# Replacements in a minibinder against a salutaridine reductase-like protein

The target is a salutaridine reductase-like protein from Mesangiospermae.

Target sequence: MAETIESPTVATKRCAVVTGANKGIGLEICRQLASKGVLVVLTARDEKKGLQAVENLKATGLCNVIFHQLDVMDPSSIASLGDFVKSHFGKLDILVTLFYWNQRFTT

Starting binder sequence: QSFEEQKKNMFILAKRVGVSYMLILRMKGGRIVAEFYNNEDEEEDEEEDEILEEFASFARRQSQ

Predicted complex (target, then binder):
């Protein structure tokens, strides 16, 4: 009984992008999505923190996670991620966007 | 204004790649508000809605 686990062949086609995902709720959503077999693009503005988060997930055995830098306030960064997703996956099934808004507006 | 600009930018991304389902989670006064958006092709999948509702509920339990 020889099971191969190095095959990159994925039967599922679900692909997800999670923003702000180097820590907190975003990171945990990446973990749960990856554990369900979803191919997860973990994104963060800080490249070092994002790469660390991906390495930490891989250390737990989740190999279906990759990193892509994203600054949600930068149109060029958004375009770069969009092009990456289209060229690698063709489409995107799930986009999870996390905003931590505790700010009061005074006018 | 920062939130509205970020939200606008995420819709630009969604249109660029043709996203099937979009979940927006925001912390608002210690609560998590979830907004769901799907592709205008309108083929809604009940199982995807349930999965995303699970993540929204999970996110609420992790708030604070």
């Amino acid at each position: 009984m020889a099971e191969t686990i190095e095959s990159p062949t994925v039967a599922t086609k679900r692909c997800a992008v999670v923003t702000g995902a180097n820590k907190g709720i975003g990171l945990e959503i990446c973990r749960q999505l990856a554990s369900k077999g979803v191919l997860v693009v973990l994104t963060a503005r800080d490249e070092k923190k994002g790469l660390q988060a991906v390495e930490n997930l891989k250390a737990t055995g989740l190999c279906n996670v990759i990193f892509h830098q994203l600054d949600v306030m930068d149109p060029s960064s958004i375009a770069s991620l969009g092009d990456f997703v289209k060229s690698h996956f063709g489409k995107l099934d799930i986009l999870v966007t996390l905003f931590y808004w505790n700010q009061r507006f005074t006018t | 204004q920062s939130f509205e600009e970020q939200k606008k930018n995420m819709f630009i991304l969604a249109k660029r790649v043709g996203v099937s389902y979009m979940l927006i989670l925001r912390m608002k006064g210690g609560r998590i508000v979830a907004e769901f958006y799907n592709n205008e092709d309108e083929e809604e999948d009940e199982e995807e809605d349930e999965i995303l509702e699970e993540f929204a509920s999970f996110a609420r339990r992790q708030s604070q």

Every structure and binding outcome here is a computed prediction, and none comes from measurement.

1. Q: The starting design is the reference. Leu13, in its first helix, rests against target Ile78 and Leu95. What does L13D do? A: Computed binding goes down sharply, and no reliable pose emerges. Burying a charge against two hydrocarbon side chains is probably too costly.

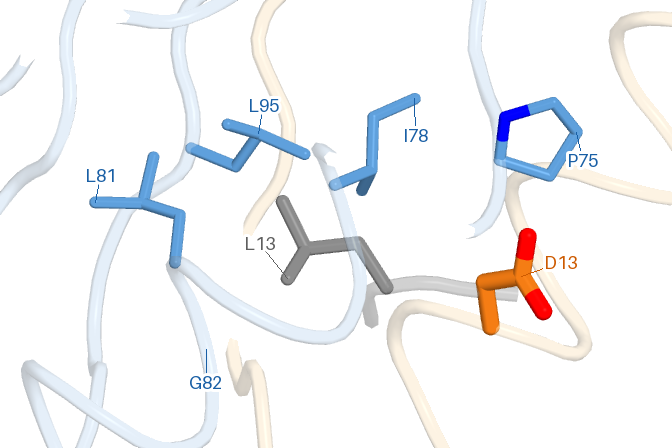
L13D near target Ile78, Leu81 and Leu95, with the old side chain gray, the new one orange and target residues blue. Throughout, dashed lines are the polar contacts of just the one model drawn; the description keeps to bonds found in a majority of the models.

2. Q: Arg26, on the binder's first strand, lies against target Phe99. How does R26H fare? A: Predicted binding is essentially unchanged, so the reference stays. Histidine also meets Phe99, suggesting that this contact does not require arginine.

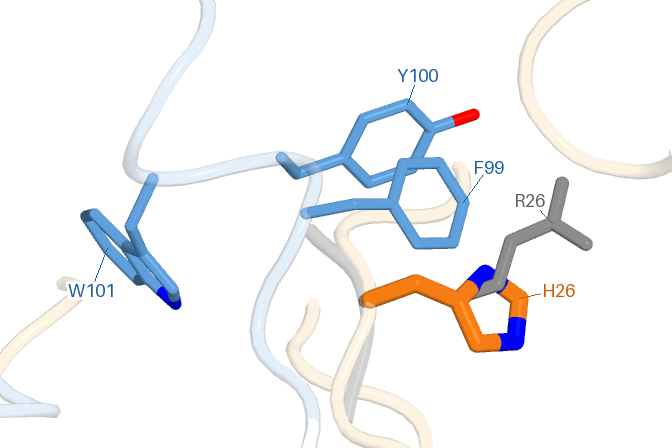
R26H with target Phe99, Tyr100 and Trp101.

3. Q: Asn9, in the binder's first helix, hydrogen-bonds to the backbone of target Val72 and touches Ile78. What follows from N9F? A: Predicted binding is reduced, with no dependable pose. Phenylalanine's ring cannot supply that hydrogen bond and may be too bulky.

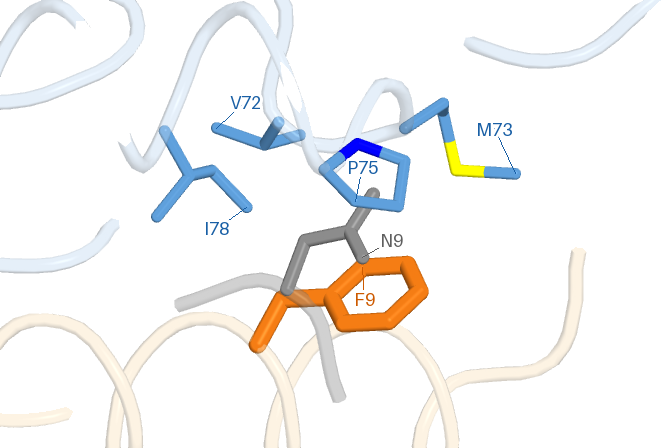
N9F with target Val72, Met73 and Ile78.

4. Q: In the binder's first helix, Gln6 touches target Val72, Met73 and Phe99, while Arg16 contacts Ala79, Asp83 (a salt bridge) and Lys86. In its second helix, Phe55 meets target Gln32 and Leu33. What about Q6F+R16Y+F55L? A: Computed binding goes up, making this the reference. Phe6 nestles against target Val72, Thr97, Leu98 and Phe99. Tyr16 lies along target Gly82, Asp83 and Lys86, hydrogen-bonding to Asp83, and Leu55 meets target Ile29. Better nonpolar packing is plausible, but no single replacement can take the credit.

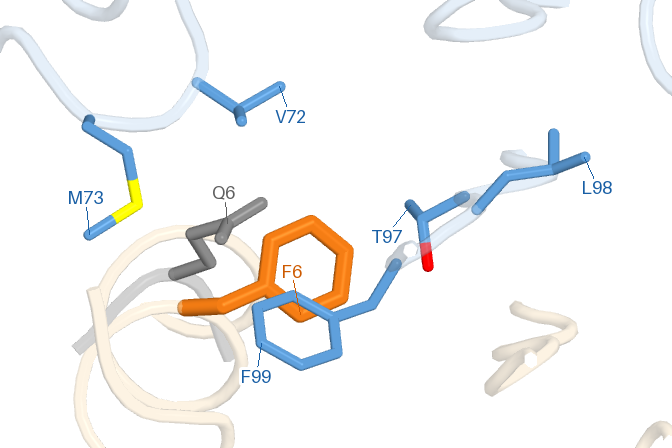
Q6F with target Val72, Thr97, Leu98 and Phe99.

5. Q: Glu54, in the binder's second helix, forms a salt bridge with target Lys36. Does E54T matter? A: Computed binding holds about level, and the reference is kept. Threonine still touches Lys36, so the bridge itself seems dispensable.

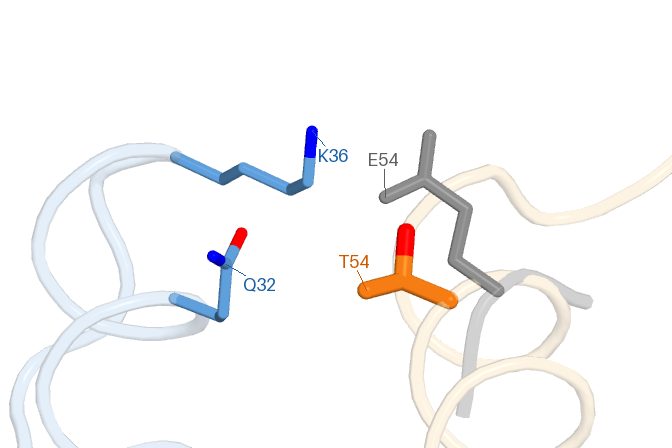
E54T with target Gln32 and Lys36.

6. Q: Val17, in the binder's first helix, sits among target Gly82, Val85, Lys86 and Leu92. What is the effect of V17Q? A: Predicted binding is greatly reduced, and the binder finds no trustworthy placement. A longer, polar side chain probably suits this close, largely nonpolar site poorly.

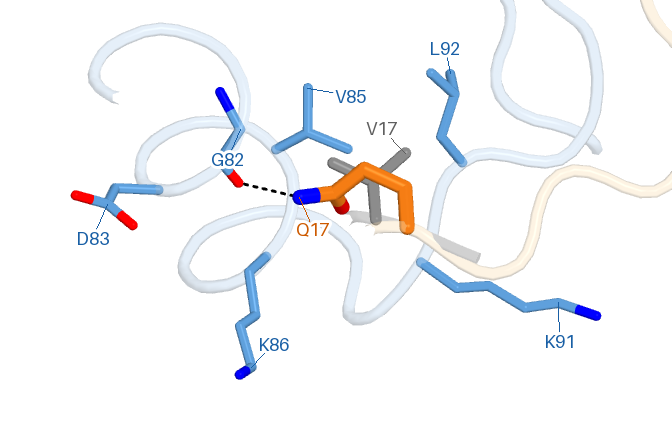
V17Q with target Gly82, Val85, Lys86 and Leu92.

7. Q: Binder Leu55 contacts target Ile29. What happens with L55Y? A: Computed binding goes down. Tyrosine touches target Gln32 and Leu33 and hydrogen-bonds to their backbone, but the Ile29 contact disappears, as do two binder contacts with target Ile25. The new bonds may not repay the disturbed packing.

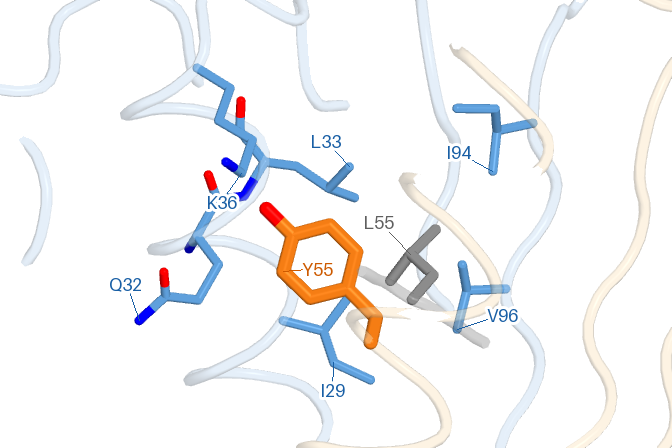
L55Y with target Ile29, Gln32 and Leu33.

8. Q: On the binder's first strand, Met22 rests on target Leu95 and Ile24 grazes Thr97, while binder Glu54 pairs with target Lys36. How does M22A+I24V+E54R compare? A: Predicted binding is much reduced. Ala22 hardly reaches Leu95, Val24 remains marginal, and Arg54 brings positive charge beside Lys36. Since threonine was tolerated at 54, repulsion or lost strand packing is likelier to blame than the missing bridge, though the effects are not separated.

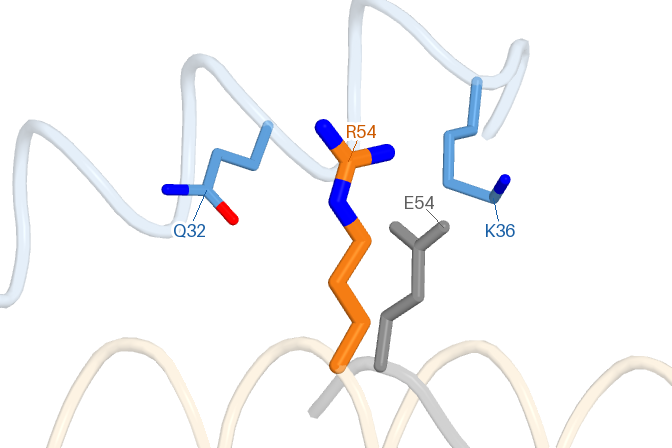
E54R with target Gln32 and Lys36.

9. Q: Glu5, in the binder's first helix, only brushes target Met73. What does E5V bring? A: Predicted binding is about the same, and the reference stands. Valine does settle against Met73, apparently for too little gain to register.

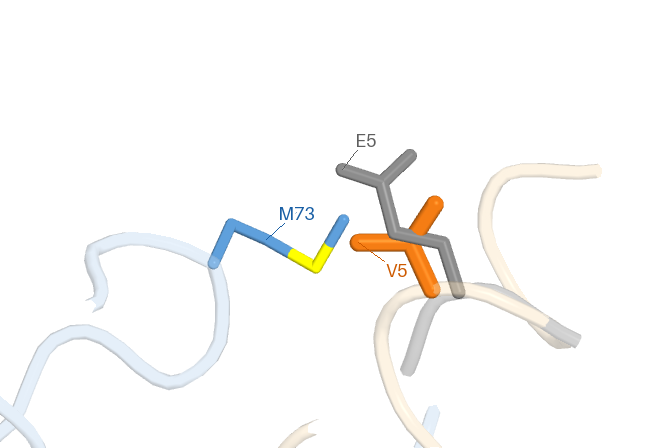
E5V with target Met73.

10. Q: Ala14, in the binder's first helix, grazes target Leu95. Binder Leu23 pairs through its backbone with target Leu95 and Thr97 and touches Val96. What comes of A14L+L23T? A: Computed binding goes down steeply. Leu14 has no lasting target contact, and Thr23 keeps the same partners, so the contacts leave the drop unexplained. Leucine might crowd the binder's fold, or threonine might cover Val96 less well.

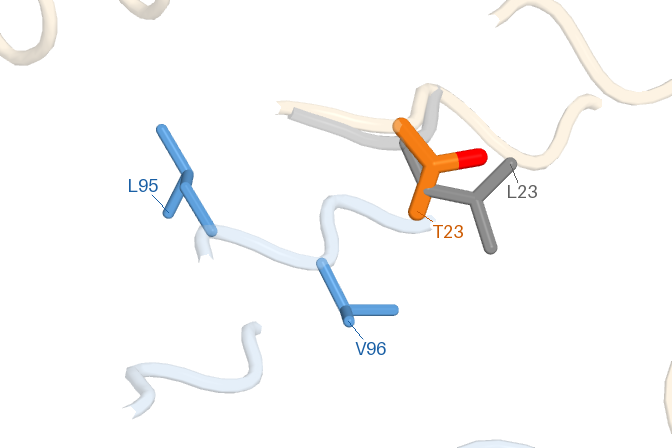
L23T with target Leu95 and Val96.

11. Q: Binder Glu5 still lies at the edge of target Met73. What about E5I? A: Predicted binding is improved, and this variant becomes the reference. Isoleucine leans on Met73, and its extra carbon may bury more surface than valine does. Binder Ser20 also gains hydrogen bonds to target Lys91 and Asp93.

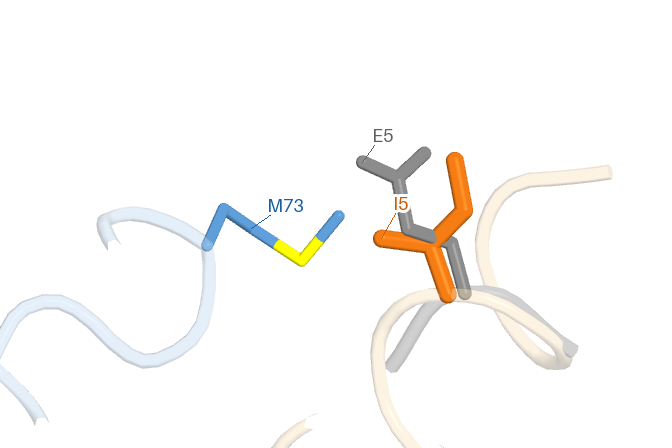
E5I with target Met73.

12. Q: In the binder, Met10 touches target Val72 and Thr97, Leu23 sits on target Val96, and Met27 skims target Phe99, Trp101 and Asn102. How does M10A+L23I+M27L do? A: Computed binding goes down. Ala10 loses Val72 and Ile23 keeps its partners. Leu27 meets target Ile25, Leu98 and Tyr100 and pairs with the Phe99 and Trp101 backbone. A gap left at position 10 could outweigh those gains, but that replacement is not tested alone.

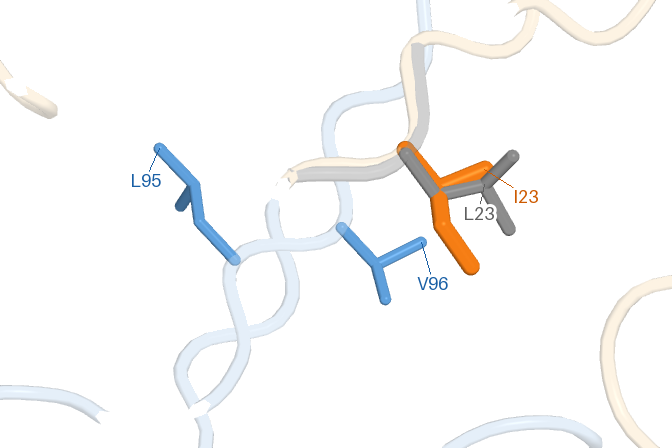
L23I with target Leu95 and Val96.

13. Q: Val19, in the binder loop before the first strand, contacts target Leu92, Ile94 and Leu95. What does V19A change? A: Computed binding goes up, giving a new reference. Alanine retains only Leu92, but the backbones of binder Val17 and Gly18 gain hydrogen bonds to target Leu92 and Lys91, respectively. The smaller side chain probably lets the loop sit closer.

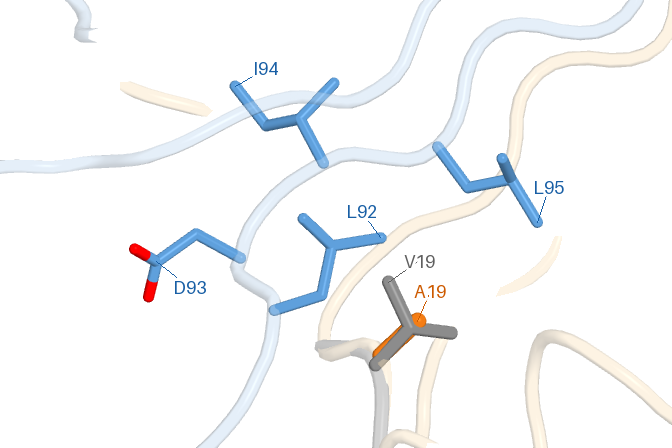
V19A with target Leu92, Ile94 and Leu95.

14. Q: Ile51, in the binder's second helix, lies against target Lys36. What is the result of I51E? A: Predicted binding is heavily reduced. Glutamate forms salt bridges with target Arg14 and Lys36, while binder Asp45 loses its bridge to Arg14. The new pairs may not offset losing nonpolar packing and stripping water from a charge.

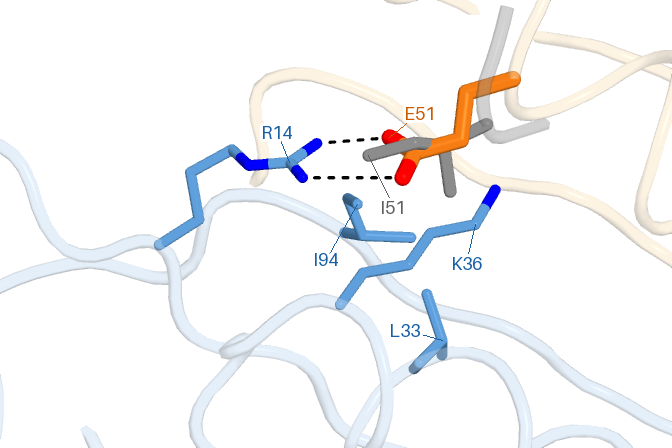
I51E with target Arg14, Leu33 and Lys36.

15. Q: Glu42, in a binder loop, makes a salt bridge with target Lys91. How does E42W turn out? A: Computed binding goes down by a wide margin. Tryptophan finds no stable partner, and binder Gly18 and Ser20 lose their hydrogen bonds to Lys91. The glutamate may help hold that lysine in place.

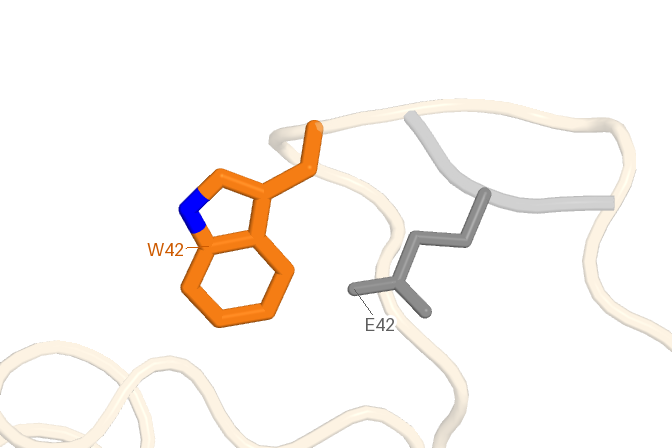
E42W with the old binder overlaid on the new pose, where no target residue is near enough to draw.

16. Q: Ser2, at the start of the binder's first helix, lightly touches target Met73 and Phe99. What does S2E do? A: Predicted binding is reduced. Glutamate lies against Phe99 and no other contacts change, so the cause is uncertain. A charge beside the aromatic ring may be unfavorable.

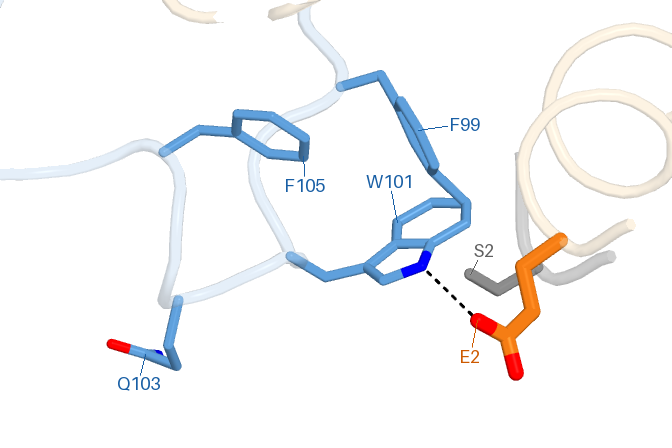
S2E with target Phe99 and Trp101.

17. Q: Binder loop residue Ser20 hydrogen-bonds to target Lys91 and to the Leu92 and Asp93 backbone. Asn38, on the binder's second strand, has no regular target contact. What follows from S20K+N38H? A: Predicted binding is improved, and this becomes the reference. Lys20 keeps the Leu92 bond and trades the other two for a salt bridge with Asp93, while His38 still has no steady partner. The bridge is the likelier cause, though neither replacement is isolated.

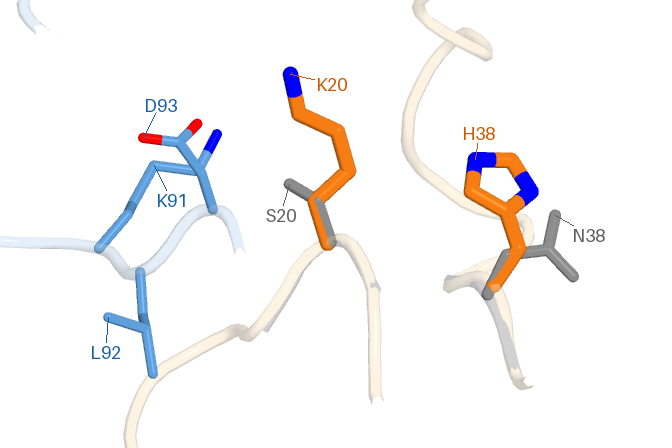
S20K+N38H with target Lys91, Leu92 and Asp93.

The best design overall carries E5I+Q6F+R16Y+V19A+S20K+N38H+F55L. Its interface is modelled with confidence, and its predicted binding is greatly improved over the start.

Final binder sequence: QSFEIFKKNMFILAKYVGAKYMLILRMKGGRIVAEFYHNEDEEEDEEEDEILEELASFARRQSQ

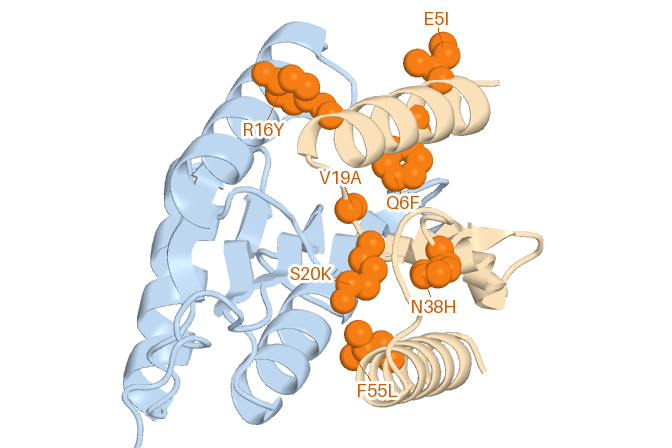
The whole final complex, with the target pale blue, the binder pale orange and side chains that differ from the start as orange spheres.

The predictions favor a binder whose residues 21, 23 and 25 pair through their backbone with the target from Asp93 to Phe99, with a helix packed on either side. In the first helix, they favor nonpolar Leu13 against target Ile78 and Leu95, compact Val17 against target Val85 and Leu92, Ile5 on target Met73, and Asn9 bonding to the target's Val72 backbone. Binder Phe6, Tyr16, Met10 and Met22 also belong to the preferred interface, although their individual contributions are unresolved.

In the binder's loops, the models prefer a small residue at 19, an acid at 42 facing target Lys91, and probably a base at 20 facing target Asp93. In its second helix, they prefer isoleucine at 51 against target Lys36, and leucine over tyrosine at 55 against target Ile29.

The predictions argue against acids at binder positions 2, 13 and 51, glutamine at 17, bulky rings at 9 and 42, and possibly a positive charge beside target Lys36. Extra hydrogen bonds or salt bridges are not expected to help when they displace good nonpolar packing.